# Side-chain requirements at a nanobody interface with a bacterial toxin

A surface that mixes nonpolar side chains, charges and exposed backbone poses a demanding chemical problem. A binder must cover the nonpolar groups while replacing the hydrogen bonds that polar groups lose when water is displaced. The surface considered here belongs to the cytotoxic translational repressor of a toxin-antitoxin stability system from a Chloroflexota bacterium, and the binder is a nanobody of 113 residues. All structures and binding effects described here are computed rather than measured.

Target sequence, possibly one domain of the protein: MKTPAWSEVEAFCRIDGWVEVDEGRSVDHRYYRLVLDDGAVLETRVSHSGKKTMSPGRWKAILRDQLRVSDSDFWACLRNKKPVERPSTPPDESETEQVPAWAAVVLSTRLKMSPAQIAALGRDQAIQLAREAWSKPPG

Starting nanobody: EVQLVESGGGVVQPGGSLRLSCVASRIISSISAMAWYRQTPGNQRDWLATIYSDGLTYYADSVKGRFTVSRDNAKNTVYLQMNSLRPEDTALYYCRDGFRGYWGQGTLVTVSS

In silico complex, binder last:
């Protein structure tokens, strides 16, 4: 198993949208944080010794416990310069009684509905109307 | 705590341009990464671009060369300049604050022939 240099882990964090936190927390490490769509907070630390590598066992643990990505997704992120696609929550229209945000934006923008008018619709009715409005663009 | 408001969406012909803005209601941390995503109904949000406070930027291949992200920290604002727009760019566009994971409500862009 190929293991990354710490500089490659840091590059991954920046491409994947992690934010460096607590610059004064340690002289030997940088700390990165990522907030997932479900609100979970991931943290990892990266050695300032960017050329050092790590053992395969340590790398597997970092992938599993800190980065929450596969080895292949990690290297693909570096190659493609694209954030990893992590599993997300099911679509809004399947989980709640509330009108999904996307539907509200479509209704207000294309049909000029006020927030009160949108709120007066039931969830299923709002989704149906928004999908119809989406399929019939103004031009 | 932090509210993000996208604006600048509208209807434009293919080949046209739009500039989207994302304004934060409170000061965004200087270490925050700001990103743009887009979504069509029934699909997950697609990442488009990220900008860090130091100006480092990343772009999805589908928009590279056509879209430019920039930020004005004094105004708590991130911009997405969209050029050479295509019908496939029709979507709801969202900004995201990477530090706290907040999303804006979205702004609708329609590219119609």
């Amino acid at each position: 198993m190929k293991t990354p240099a710490w500089s490659e882990v840091e590059a991954f964090c920046r491409i994947d949208g992690w934010v460096e936190v607590d610059e004064g927390r340690s002289v030997d490490h940088r700390y990165y944080r990522l907030v997932l769509d479900d609100g979970a907070v991931l943290e990892t630390r990266v050695s300032h010794s960017g050329k050092k590598t790590m053992s395969p066992g340590r790398w597997k643990a970092i992938l599993r416990d800190q980065l929450r990505v596969s080895d292949s997704d990690f290297w693909a992120c570096l190659r493609n310069k694209k954030p990893v696609e992590r599993p997300s929550t099911p679509p809004d229209e399947s989980e709640t009684e509330q009108v999904p945000a996307w539907a509200a934006v479509v209704l207000s923008t294309r049909l000029k509905m006020s927030p009160a008018q949108i709120a007066a619709l039931g969830r299923d009715q709002a989704i149906q109307l928004a999908r119809e409005a989406w399929s019939k663009p103004p031009g | 705590e932090v509210q993000l408001v996208e604006s600048g969406g509208g209807v434009v012909q293919p080949g046209g341009s739009l500039r989207l803005s994302c304004v934060a209601s409170r000061i965004i941390s200087s270490i925050s990464a700001m990103a743009w995503y887009r979504q069509t109904p029934g699909n997950q949000r697609d990442w488009l671009a990220t900008i860090y406070s130091d100006g480092l930027t990343y772009y999805a291949d589908s928009v590279k060369g056509r879209f430019t992200v920039s930020r004005d920290n004094a105004k708590n604002t991130v911009y997405l300049q969209m050029n050479s727009l295509r019908p496939e760019d029709t979507a709801l566009y969202y900004c995201r604050d990477g530090f706290r994971g907040y999303w804006g409500q979205g702004t609708l862009v329609t590219v119609s022939s």

Residues are numbered sequentially along each chain, without an antibody numbering scheme. In the starting model, the binder's CDR1 lies beside target V19 and V21, CDR2 meets helical R14 and I15 and the following loop, and CDR3 reaches V35 and D37. The binder's framework covers a helical patch containing target W102, V105 and W134. Each round modifies the running best, initially this starting design.

## 1. S32G

According to the model, S32G likely diminishes binding. Binder S32, in CDR1, only grazes target V19, yet the glycine variant cannot be placed reliably on the target. So faint a contact hardly explains the loss, although glycine may loosen the loop. Serine is retained.

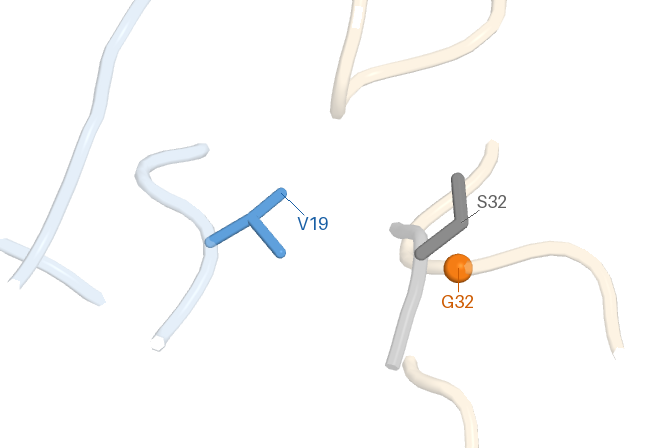
S32G near target V19, with the variant laid onto the earlier pose; the old side chain is gray, the new one orange and target residues blue. In every panel, a dashed line is a polar contact in that particular model; the text goes by what most predictions agree on, which may be fewer bonds.

## 2. L56S

Between L56S and the running best, the predicted advantage in binding lies with the running best. Binder L56, in CDR2, sits at the fringe of target R14, and serine leaves the binding mode uncertain. Leucine may shelter the arginine's aliphatic stem in a way that a short polar group cannot, and it stays.

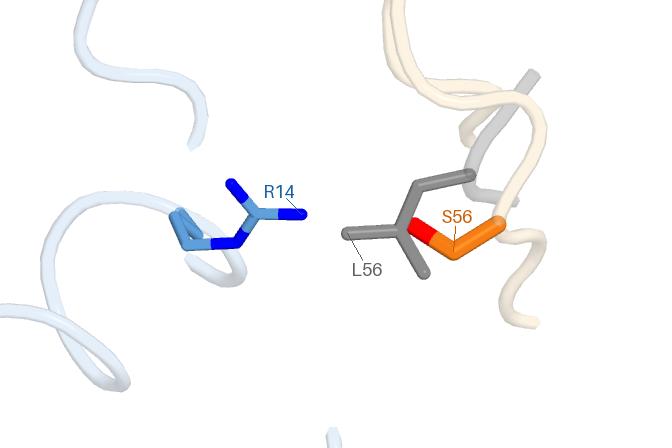
L56S beside target R14.

## 3. G98N

The G98N variant shows better predicted binding. Binder G98, in CDR3, merely brushes target V19, whereas asparagine forms a hydrogen bond to the backbone of target G17. Glycine leaves its backbone accessible, so a neutral amide plausibly finds a ready partner in this target loop. The variant becomes the running best.

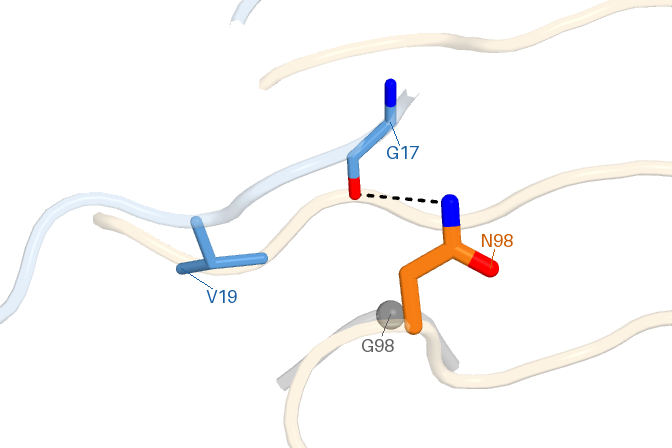
G98N with target G17 and V19.

## 4. Y52F

Y52F is predicted to disfavor complex formation strongly. Binder Y52, in CDR2, rests against target R14 and hydrogen-bonds to the backbone of R14 and W18. Phenylalanine keeps the ring but yields no dependable complex. Since only the hydroxyl is removed, its bonds to the target backbone appear to be central, and tyrosine is kept.

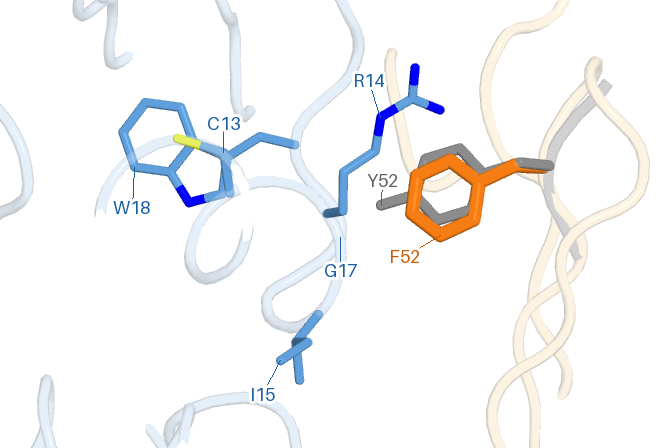
Y52F laid onto the earlier pose, with target R14, W18 and their neighbors.

## 5. Y52V and Y59P

The likely reading of Y52V with Y59P is a large loss in affinity. Valine has neither the reach nor the hydroxyl with which binder Y52 engages target R14 and W18. Binder Y59 only skims target K81, but proline there could distort the backbone at the end of CDR2. The pair gives no convincing complex, and their effects cannot be separated.

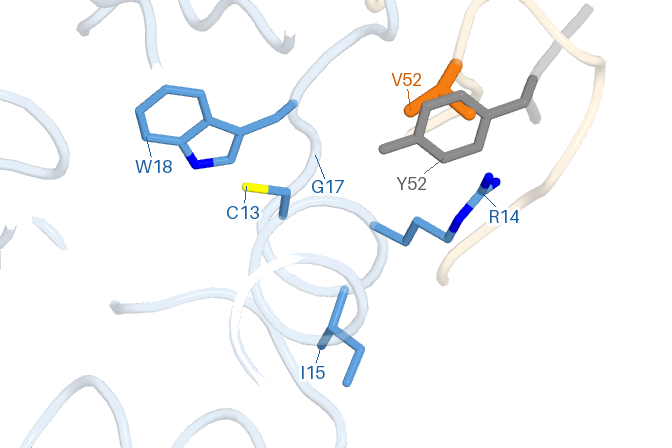
Y52V with target C13, R14, I15, G17 and W18.

## 6. D54P and R96P

The model suggests that D54P with R96P greatly diminishes binding. Binder D54, in CDR2, forms a salt bridge with target R14. Binder R96, in CDR3, forms another with target D37 and hydrogen-bonds to the backbone of V35. The prolines remove both charges and constrain the chain, so any of these changes could explain why no credible complex emerges. Neither is adopted.

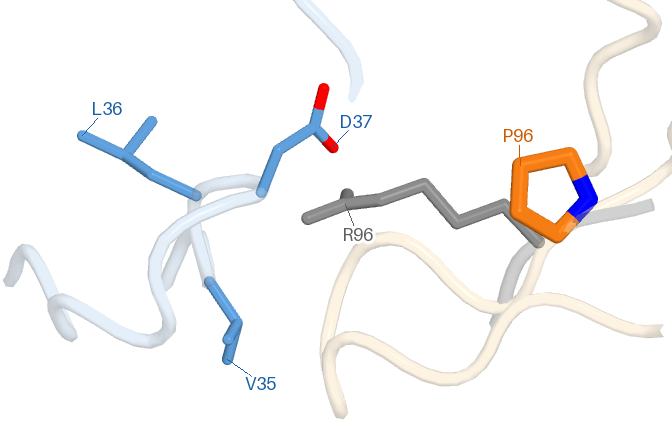
R96P beside target V35, L36 and D37.

## 7. Y52W and G101R

Against Y52W with G101R, the running best holds a large predicted advantage. Tryptophan can donate a hydrogen bond, but its geometry differs from that of binder Y52 at the backbone of target R14 and W18. Arginine adds bulk where binder G101, in CDR3, just approaches target V35. The variant's placement is unresolved, and either substitution may be responsible.

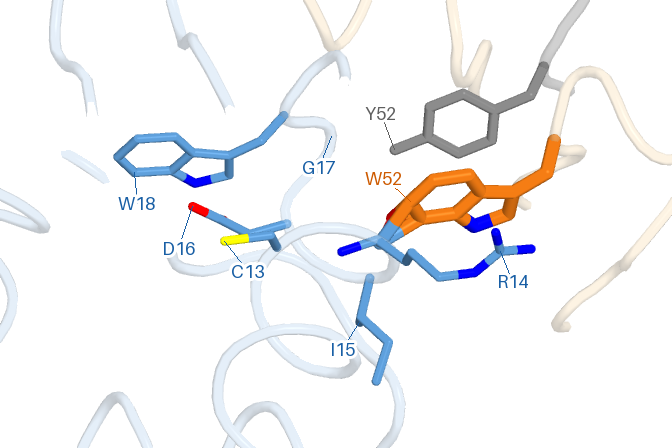
Y52W with target residues C13 through W18.

## 8. D54Q

The D54Q variant shows much poorer predicted binding. Glutamine remains polar but lacks the charge that pairs binder D54 with target R14, and the model no longer settles on a complex. This single substitution suggests that the salt bridge matters, and that its removal could have sufficed for the loss in round 6. Aspartate remains.

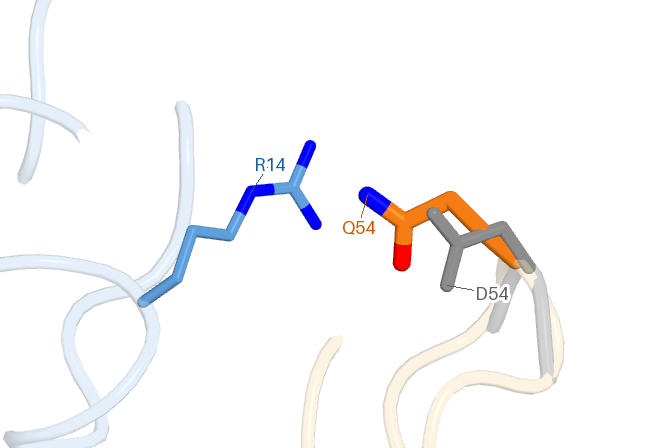
D54Q laid onto the earlier pose beside target R14.

## 9. G101D

G101D is expected to disfavor complex formation severely. Binder G101 has only marginal contact with target V35, and aspartate gives no reliable binding mode. Repulsion from nearby target D37 is conceivable, but would not account for arginine in round 7. A shortage of space, or a backbone conformation requiring glycine, would fit both results. Glycine stays.

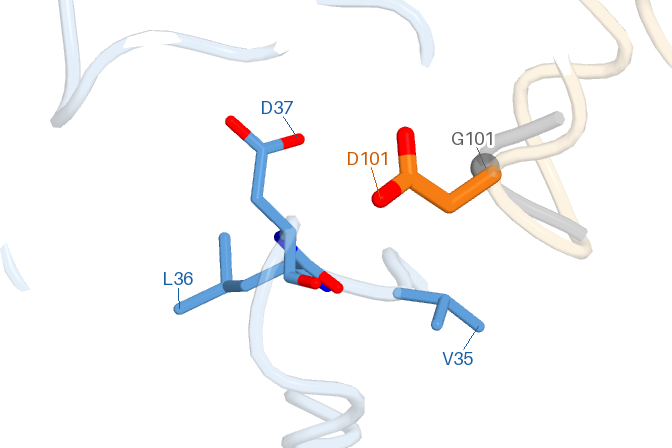
G101D near target V35, L36 and D37.

## 10. N98D

For N98D, the probable consequence is a large loss in affinity. Binder N98 hydrogen-bonds to the backbone of target G17, while the similarly shaped aspartate gives no well-defined complex. A carboxylate cannot donate a hydrogen bond and is costly to strip of water, either of which could make it a poor partner for this loop. Asparagine is preserved.

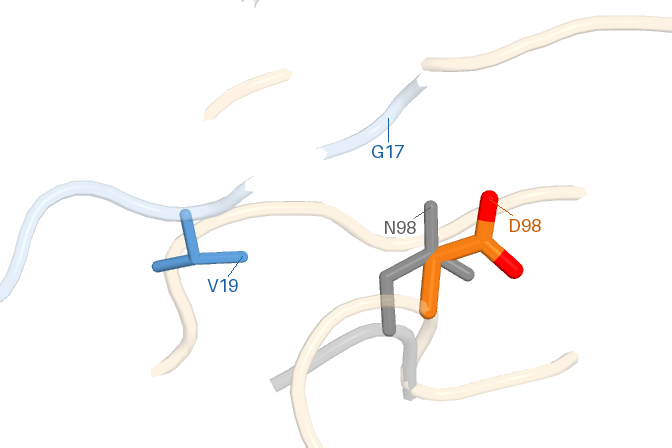
N98D laid onto the earlier pose, with target G17 and V19.

## 11. Y52L and R96N

By the model's account, Y52L with R96N likely weakens binding greatly. Leucine cannot reproduce the bonds from binder Y52 to the backbone of target R14 and W18. Asparagine is shorter than binder R96 and has no charge to offer target D37. With both polar attachments altered, the complex is indeterminate and the individual costs are unknown.

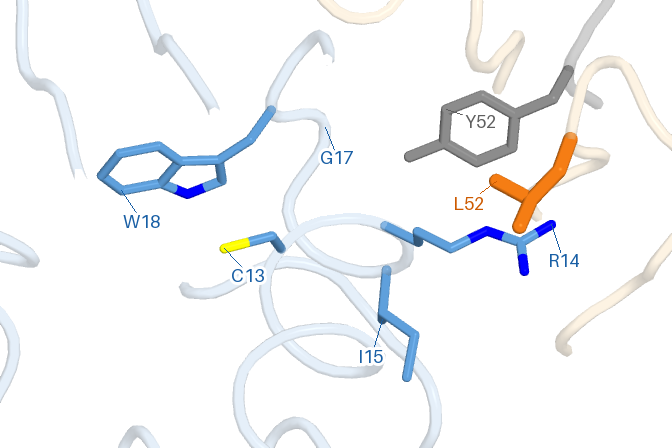
Y52L among target C13, R14, I15, G17 and W18.

## 12. Y58M and R100Q

Comparing Y58M plus R100Q with the running best, the prediction heavily favors the running best. Binder Y58, in CDR2, lies against target R14 and I15, while binder R100, in CDR3, scarcely reaches target V35. The variant finds no trustworthy position. Flexible methionine may be a poor replacement for a flat ring, though R100Q could also contribute.

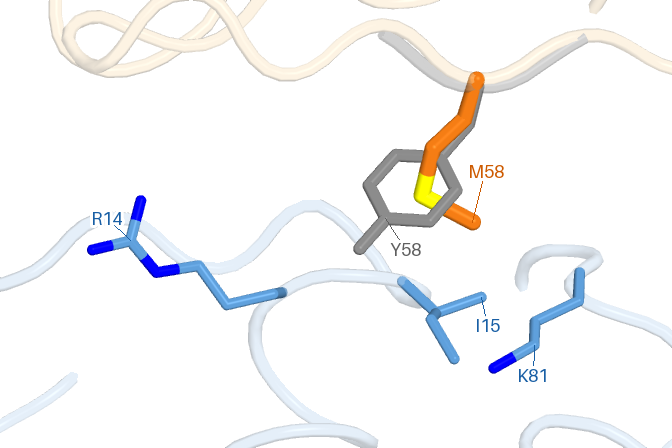
Y58M laid onto the earlier pose, with target R14, I15 and K81.

## 13. A33Y and F99I

The variant carrying A33Y and F99I shows far poorer computed binding. Binder A33, in CDR1, lightly touches target V19, and binder F99, in CDR3, covers target V19, V21 and R33. No dependable complex is obtained. Tyrosine may crowd a space that suits alanine, or branched isoleucine may fit CDR3 badly; the pairing cannot distinguish these possibilities.

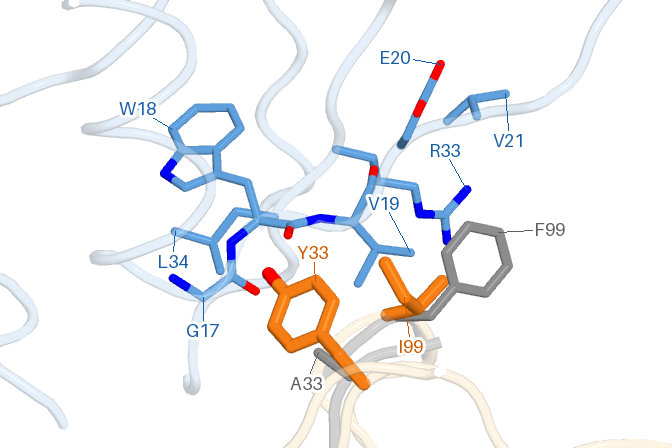
F99I and A33Y laid onto the earlier pose, with target V19, V21, R33 and neighboring residues.

## 14. I31V and F99D

I31V with F99D is predicted to favor complex formation strongly. Binder I31, in CDR1, by now only grazes target V19 and E20, and valine makes no persistent contact. At binder position 99, aspartate keeps the contact with target V19 but gives up those with V21 and R33, while binder S32 settles against V19.

These contacts do not readily explain so large a gain. Smaller side chains may let the loops seat better, but neither substitution can be credited alone. The phenylalanine is evidently dispensable in this context, and the pair enters the running best.

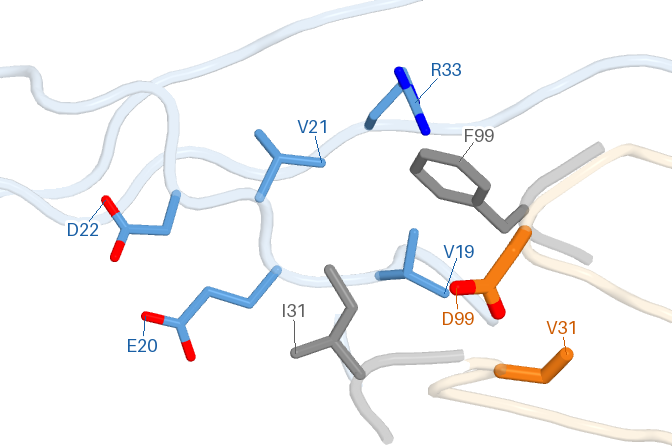
F99D and I31V with target V19, E20, V21, D22 and R33.

## 15. Y58T and N98H

The assessment of Y58T with N98H is a probable large loss in affinity. Threonine at binder position 58 contacts target K81 instead of R14 and I15. Binder N98, which in the running best now only skirts target G17, V19 and V35, gives way to a histidine resting on G17. Elsewhere, binder Y52 loses its hydrogen bond to target W18, and binder R96 its salt bridge with D37. The pair thus seems to shift the wider interface, and it is discarded.

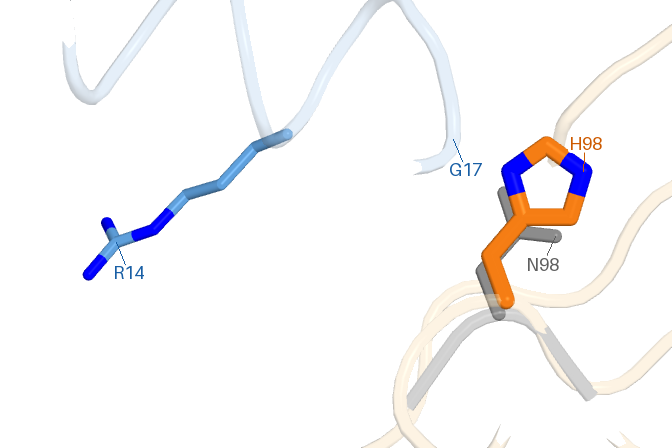
N98H with target R14 and G17, the old binder laid onto the new pose.

## 16. Y52D and R96I

The model indicates that Y52D with R96I sharply diminishes binding. Although aspartate could in principle attract target R14, it lacks the ring and hydroxyl of binder Y52. Isoleucine offers nothing to replace the polar bonds from binder R96 to target V35 and D37. The binding mode becomes uncertain, consistent with the earlier replacements at both positions.

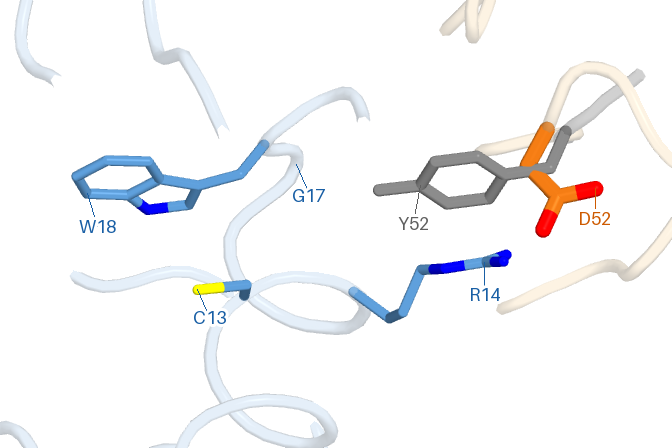
Y52D laid onto the earlier pose, with target C13, R14, G17 and W18.

## 17. S32I and Y58F

Between S32I with Y58F and the running best, the predicted advantage goes to the variant. Isoleucine at binder position 32 maintains the contact with target V19 using a larger, nonpolar side chain. Phenylalanine at 58 still lies against target R14 and I15, so this hydroxyl, unlike that of Y52, appears unnecessary. Binder L56 also closes onto R14. Better nonpolar complementarity is a plausible cause, though the credit cannot be divided. Both substitutions are carried forward.

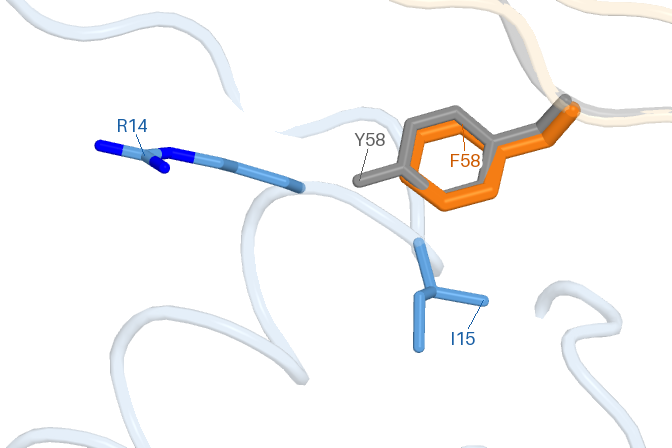
Y58F against target R14 and I15.

## 18. R96N and R100F

The variant with R96N and R100F shows much poorer predicted binding. Asparagine again removes the charge and reach that link binder R96 to target D37 and the V35 backbone. Phenylalanine replaces binder R100, which hardly meets V35. The complex cannot be modelled with confidence. Losing R96 is a likely cause, but R100F is not tested alone, and both arginines remain.

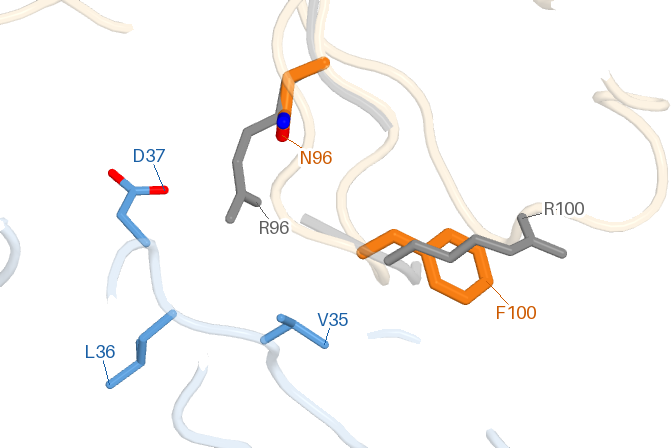
R96N and R100F laid onto the earlier pose, with target V35, L36 and D37.

## What the target asks of a binder

The best design overall is that of round 17, carrying I31V, S32I, Y58F, G98N and F99D. Its interface is modelled with confidence, and its predicted binding is far better than that of the starting nanobody.

Final sequence: EVQLVESGGGVVQPGGSLRLSCVASRIISSVIAMAWYRQTPGNQRDWLATIYSDGLTFYADSVKGRFTVSRDNAKNTVYLQMNSLRPEDTALYYCRDNDRGYWGQGTLVTVSS

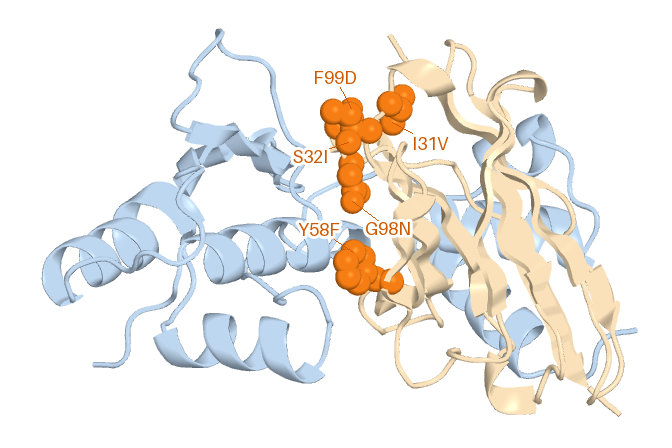
The final complex, with the target pale blue, the binder pale orange and side chains that differ from the start shown as orange spheres.

The predictions favor a precise arrangement of CDR2 around target R14. Binder position 52 calls for tyrosine, whose hydroxyl reaches the backbone of target R14 and W18, and position 54 for a negative charge. Leucine at 56 and an aromatic ring at 58 supply nonpolar cover, the ring extending to target I15.

In CDR3, they favor arginine at 96, facing target V35 and D37, although it was only ever replaced alongside another residue. Asparagine is preferred at 98, even though its hydrogen bond does not persist in later models, and glycine at 101. Near target V19, the favored combination is isoleucine at binder position 32, with valine at 31 and aspartate at 99, each introduced as part of a pair.

The binder's framework completes the interface. T40, P41, T90, L92 and L108 surround the patch containing target W102, V105 and W134, while binder W47 meets target K82 and P83. Binder W103 and T110 hydrogen-bond to target D37 and R110, respectively. None of these positions was varied, so their importance is inferred from structure alone.

The predictions argue against removing the hydroxyl at binder position 52, neutralizing 54 or 96, placing aspartate at 98 or 101, and trimming 32 to glycine or 56 to serine. Even positions that hardly meet the target cannot be assumed free to change.